# Shaping a minibinder's interface with a GNAT family acetyltransferase

The target is a GNAT family acetyltransferase from Marichromatium, possibly one domain of the full protein: MKALATPIRQAAASDREDLARLHIASIQGLCAGHYEAEALRAWTALLTPSVYDQALAEKLVLVAEQPGHGAVGLAILDPEAAEISALYVHPEAVGKGVGTALLEAMEQRAGAAGILTLTTRATLNARGFYAARGYLDVGPGHHRLPGGVRLPCVAMTKTLG

The starting binder is a minibinder of 63 residues: MTLDEELREALSPEYWEWYQDLISESSPAERRRIRRKYRRALRAARREGAKEINPLNFMLLFN

The site combines nonpolar and charged surfaces. The binder's fourth helix and C-terminal tail lie against target residues that include Trp43, Leu46, Val51, Tyr52 and Leu151, and the end of the tail hydrogen-bonds to the target's strands. Binder helix 3 faces the target's acidic Glu58, Asp78 and Glu80, while helix 2 rests on its Arg144, Leu145 and Pro146.

Every structure and binding effect described here is computed rather than measured. Each variant is made from, and compared with, the best design so far, called the parent.

## Helix 3 and its neighbours

What does A44Y do in helix 3, where the binder's Ala44 only grazes the target's Glu58? The modelled interface improves greatly. Tyr44 lies against the target's Gln54, Ala57 and Glu58, and the binder's Arg43 gains a salt bridge to target Glu80, although binder Phe58 loses contact with Gln54. The ring probably covers a stretch of target helix that a methyl group cannot reach. A44Y is carried forward.

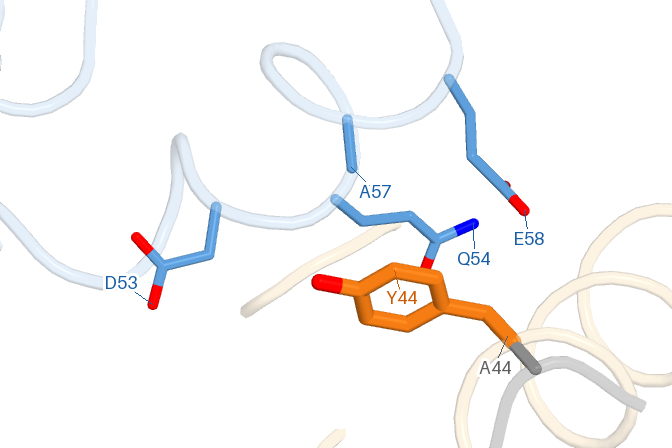
A44Y beside target Asp53, Gln54, Ala57 and Glu58, with the old side chain in gray, the new one in orange and target residues in blue. Each close-up shows one of several predicted models, with close polar atoms joined by dashes; the text goes by what most predictions agree on, which may be fewer bonds.

What follows from E30A, which trims a helix 3 glutamate that just brushes the target's Arg121? The mutation is predicted to be neutral, and the parent stays. Ala30 has no lasting contact with the target. Opposite charges attract, but this pair seems too loosely associated to contribute much.

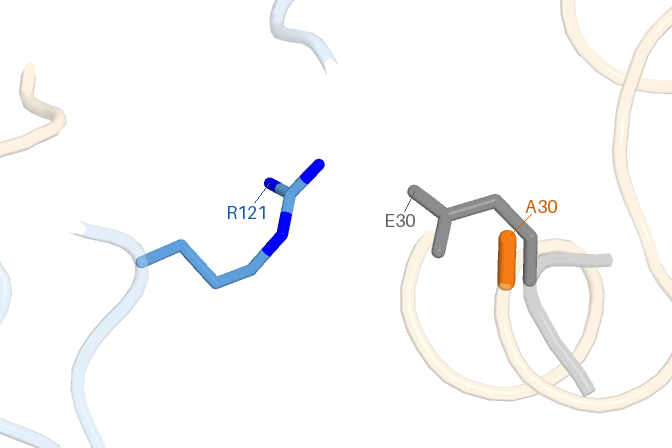
E30A and the target's Arg121.

How do R47H and L60Y fare together, given that binder Arg47 forms a salt bridge with target Glu58 and the tail's Leu60 rests on target Leu46? The modelled interface deteriorates sharply. His47 makes no stable contact, though binder Arg43 now pairs with Glu58. Tyr60 reaches the target's Leu145 and Pro146 as well as Leu46, while the binder's Trp18 loses Leu145 and its Leu56 loses Leu46. The shorter, mostly uncharged histidine may be a poor partner for glutamate, or the tyrosine may crowd its neighbours; this variant cannot separate the two.

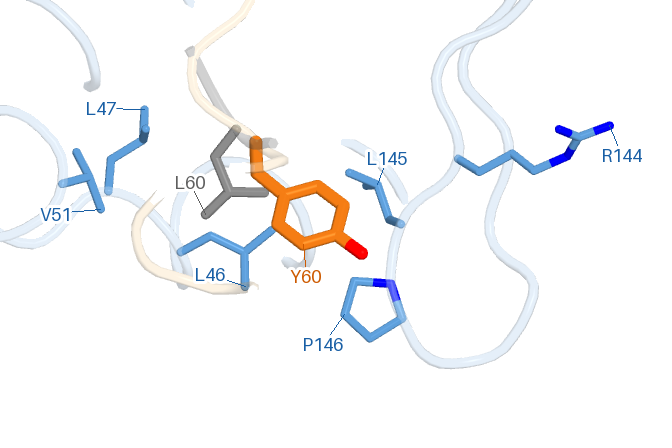
L60Y among target Leu46, Leu47, Val51, Arg144, Leu145 and Pro146.

The binder's Arg40 forms salt bridges with target Glu58, Asp78 and Glu80 and a hydrogen bond to the Glu58 backbone, so what comes of R40L? It is predicted to be deleterious. Leu40 only skims the target's Gln54 and Glu80, and binder Arg36 takes over the pairing with Asp78 and Glu80. A plausible reason for the decline is that a nonpolar side chain is poorly suited to such charged surroundings.

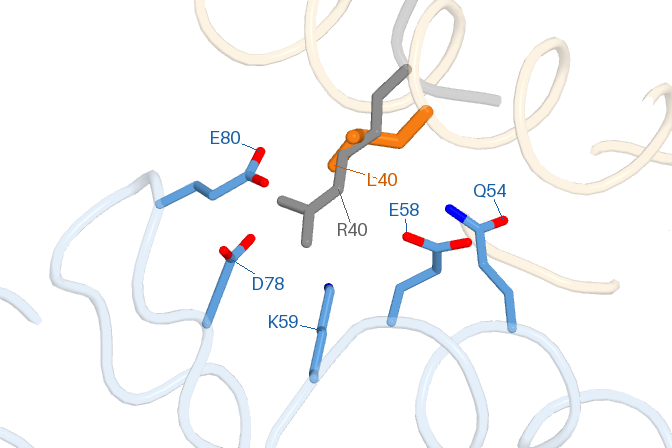
R40L facing target Gln54, Glu58, Lys59, Asp78 and Glu80.

## The tail and the target's strands

What is the effect of F62L in the tail, where Phe62 nestles against the target's Trp43, His143, Leu145 and Leu151? The modelled interface deteriorates. Leu62 keeps these neighbours except Leu145 and holds its backbone hydrogen bond to target Tyr88, but loses the one to Ser85. The backbone of binder Asn63 also trades bonds to target Tyr88 and Thr123 for one to Arg121. In this parent, the altered shape may disturb how the tail sits.

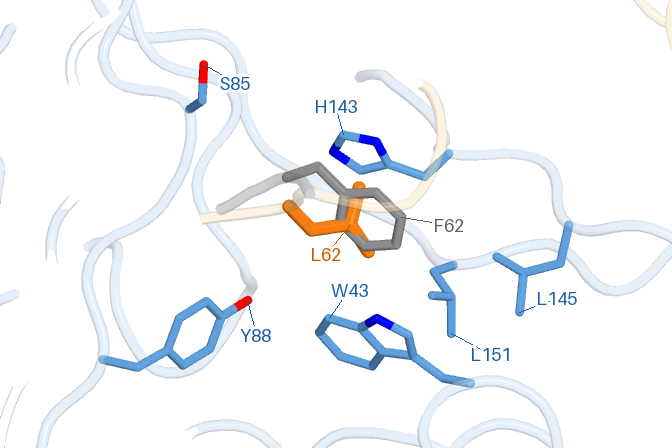
F62L with target Trp43, Ser85, Tyr88, His143, Leu145 and Leu151.

What if E30F puts an aromatic ring in place of the binder glutamate that lightly touches target Arg121? This is predicted to be strongly deleterious. Phe30 makes only glancing contact with the target's Arg144, and binder Asn57 settles against target Val51. These contacts do not explain so large an effect. Since alanine is tolerated here, the added ring is a likelier cause than the missing charge.

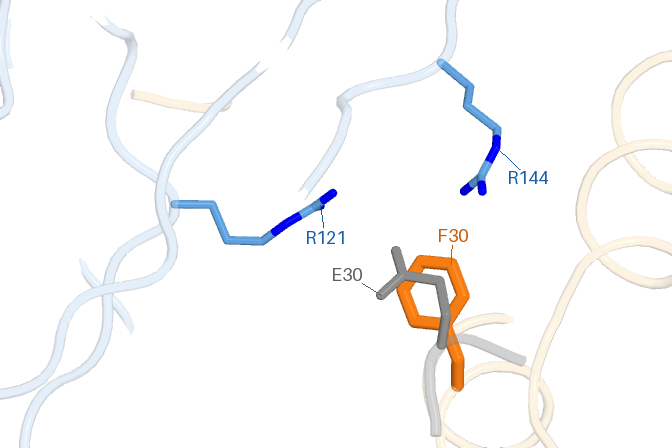
E30F near the target's Arg121 and Arg144.

How does the tail respond to F62Y, which adds a hydroxyl to the ring held by target Trp43, His143, Leu145 and Leu151? The modelled interface deteriorates. Tyr62 loses all of that packing and retains only the backbone hydrogen bond to target Tyr88, while binder Leu61 parts from target Val51. The longer, more polar ring may not fit where phenylalanine does, forcing the tail to shift.

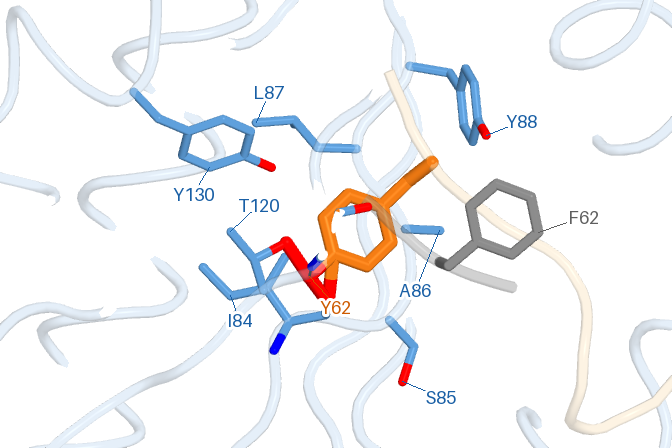
F62Y, with the parent laid onto the new pose, near target residues including Ser85, Tyr88, Arg121 and Tyr130.

## Around the target's Gln54 and Glu58, and the tip of the tail

What happens when A41G removes a helix 3 methyl group that scarcely reaches the target's Gln54? The mutation is predicted to be beneficial, and this variant becomes the parent. Gly41 is just as loosely associated with Gln54, but binder Phe58 now lies against that residue and binder Leu60 meets target Leu47. Glycine usually costs a helix some stability, yet here the extra room may let nearby parts of the binder settle more closely.

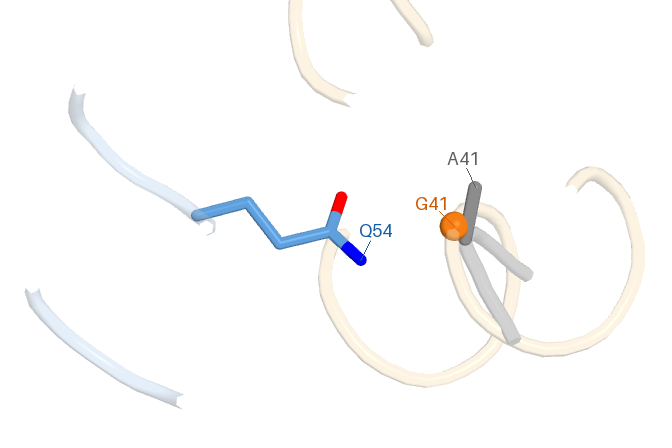
A41G opposite the target's Gln54.

What about N57Q together with N63G? In helix 4, Asn57 hovers by the target's Ser50, Val51, Asp53 and Gln54. The terminal Asn63 touches target Ala86 and Tyr130 and hydrogen-bonds to Ser85, Leu87, Tyr88, Thr120 and Tyr130. With both mutations the modelled interface improves, and both are kept.

Gln57 rests on the target's Val51 and Gln54 and hydrogen-bonds to the Gln54 backbone, while Gly63 pairs with the backbone of target Ser85 and Arg121. Among other shifts, binder Glu30 gains a salt bridge to Arg121 and binder Arg43 loses its bridge to target Glu80. Glutamine's reach or glycine's flexibility could be responsible, but neither is tested alone.

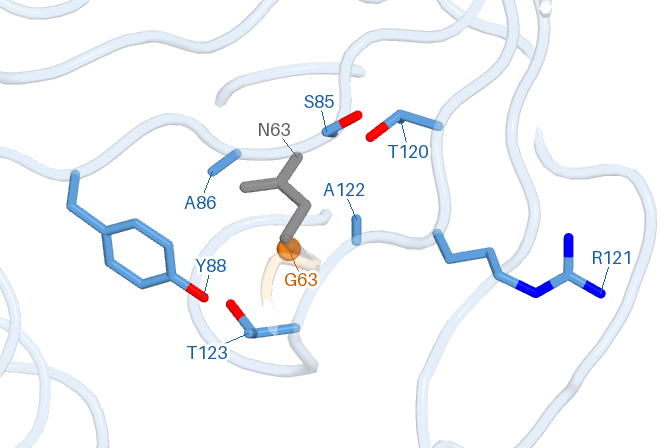
N63G amid target residues including Ser85, Ala86, Tyr88, Thr120 and Arg121.

Where does R47P lead, replacing the helix 3 arginine that pairs with target Glu58? It is predicted to be severely deleterious. The binder can no longer be placed reliably on the target, so no new contacts can be described. Proline removes the positive charge and lacks the backbone NH that a helix uses for hydrogen bonding, and either could contribute.

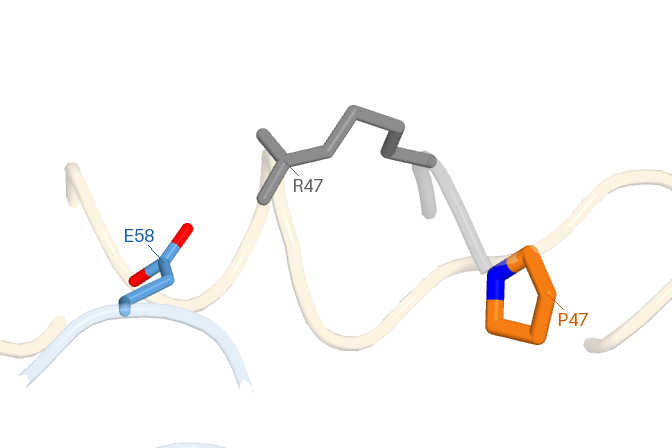
R47P, with the variant laid onto the parent's pose, beside target Glu58.

What results from combining Y44W and L61T? The binder's Tyr44 covers target Gln54, Ala57 and Glu58 and, in this parent, hydrogen-bonds to the Asp53 backbone. The tail's Leu61 sits against target Val51, Tyr52 and Ile76. The modelled interface deteriorates with the pair. Trp44 covers the same stretch without the hydrogen bond, whereas Thr61 leaves the nonpolar patch and merely grazes target Ser85. Losing leucine's packing is a plausible cause, though the tryptophan may also play a part.

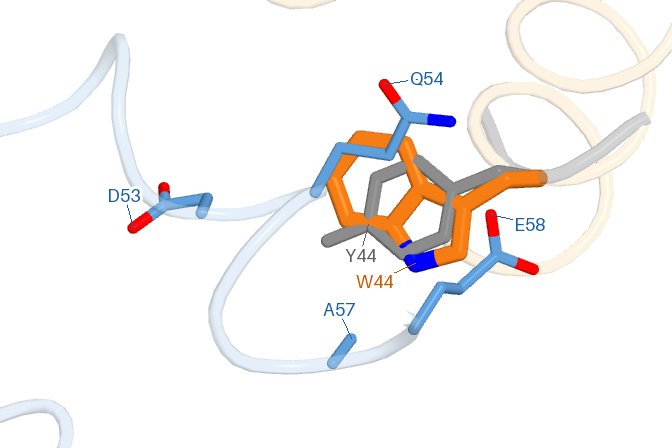
Y44W against target Asp53, Gln54, Ala57 and Glu58.

How does the charge reversal R40E play out, where the binder's arginine bridges to target Glu58, Asp78 and Glu80? The modelled interface holds about level, and the parent is retained. Glu40 lies near the like charges of Asp78 and Glu80, but it forms a salt bridge with target Lys59, and binder Lys37 pairs with Asp78. This exchange of partners may offset the losses. Leucine, tried in an earlier parent, could form no such bridge of its own.

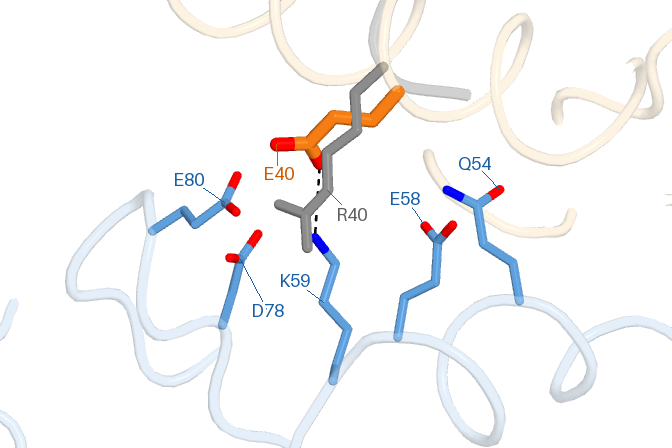
R40E with target Gln54, Glu58, Lys59, Asp78 and Glu80.

What does R43H change in helix 3, where Arg43 now has only a faint contact with target Glu80? The substitution is predicted to be neutral and is not adopted. His43 finds no steady partner on the target, which suggests that this position adds little to the interface in this parent.

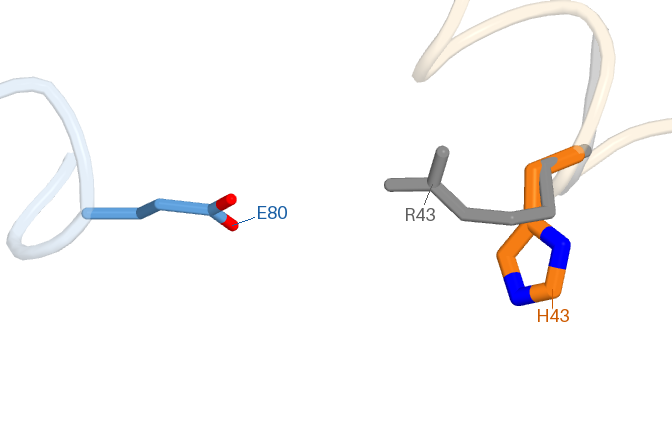
R43H and the target's Glu80.

## The binder's C-terminus

What does F62S do, swapping the ring that contacts target Trp43, His143, Leu145 and Leu151 for a small polar group? It is predicted to be neutral, so the parent stands. Ser62 gives up the packing, but its backbone stays bonded to target Ser85 and finds His143 in place of Tyr88. The backbone may be enough to hold the tail here. Leucine and tyrosine were tried before A41G, N57Q and N63G, so the different parent might account for the contrast.

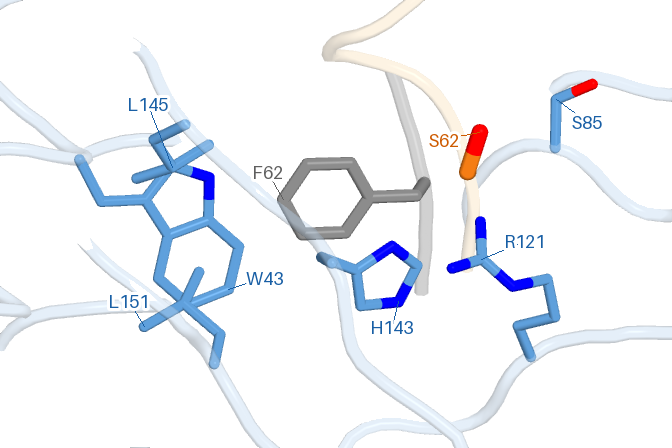
F62S among target Trp43, Ser85, Arg121, His143, Leu145 and Leu151.

And F62E, which brings a negative charge to where the same ring meets the target's Trp43 and its neighbours? The modelled interface neither improves nor deteriorates appreciably, and Phe62 remains. Glu62 keeps the backbone bond to target Ser85 and forms a salt bridge with Arg121, while binder Leu61 loses target Ile76. The new charge pair may make up for some of the missing packing.

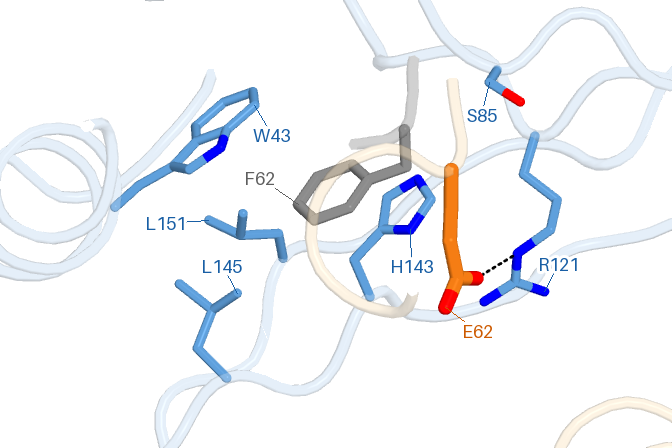
F62E among target Trp43, Ser85, Arg121, His143, Leu145 and Leu151.

What comes of G63A, which adds a methyl group to the terminal glycine whose backbone pairs with target Ser85 and Arg121? The mutation is predicted to be neutral and is not carried forward. Ala63 touches target Ala86 and keeps the Arg121 bond, but loses the Ser85 bond, and binder Leu61 slips off target Val51 and Tyr52. The gains and losses appear to cancel.

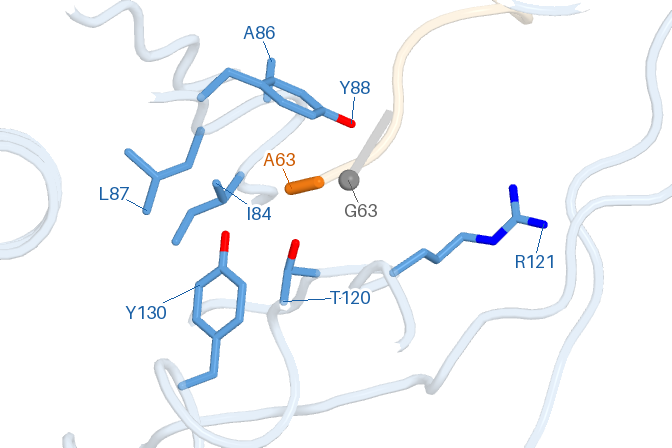
G63A near target residues including Ala86, Tyr88, Arg121 and Tyr130.

## The whole interface

The best design carries A41G, A44Y, N57Q and G in place of Asn63 (N63G): MTLDEELREALSPEYWEWYQDLISESSPAERRRIRRKYRRGLRYARREGAKEINPLQFMLLFG

Its interface is modelled with confidence and is predicted to be far better than that of the starting binder.

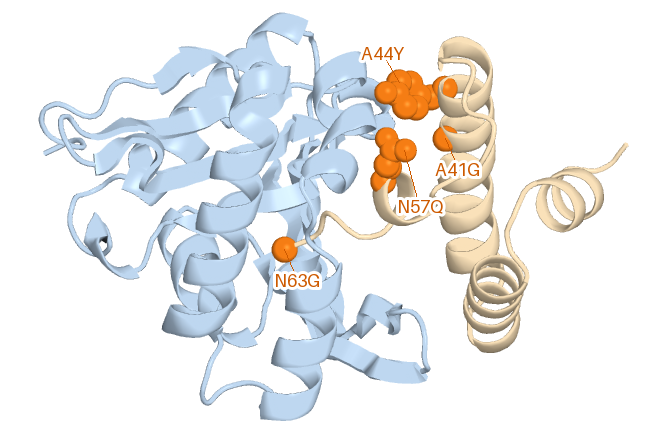
The final complex, with the target in pale blue, the binder in pale orange and side chains that differ from the start as orange spheres.

On binder helix 3, the predictions favor tyrosine at 44, spread over the target's Gln54, Ala57 and Glu58, and glycine at 41. Position 40 accepts arginine or glutamate, each of which finds an opposite charge, but fares worse with leucine. Arg47 is worth keeping opposite Glu58, although neither variant there isolates its charge. Binder positions 30 and 43 tolerate alanine and histidine respectively, while phenylalanine at 30 and proline at 47 are best avoided.

In helix 4 and the tail, the predictions favor Gln57 together with a small residue at 63, glycine or alanine. Leucines at 60 and 61 suit the target's nonpolar surface, though each is replaced only alongside another mutation. Phenylalanine at 62 does better than leucine or tyrosine in an earlier parent, yet serine and glutamate match it in the final one. The tolerated residues at 62 all keep a backbone hydrogen bond to target Ser85, which suggests that this target wants a well-seated tail backbone more than any one side chain there.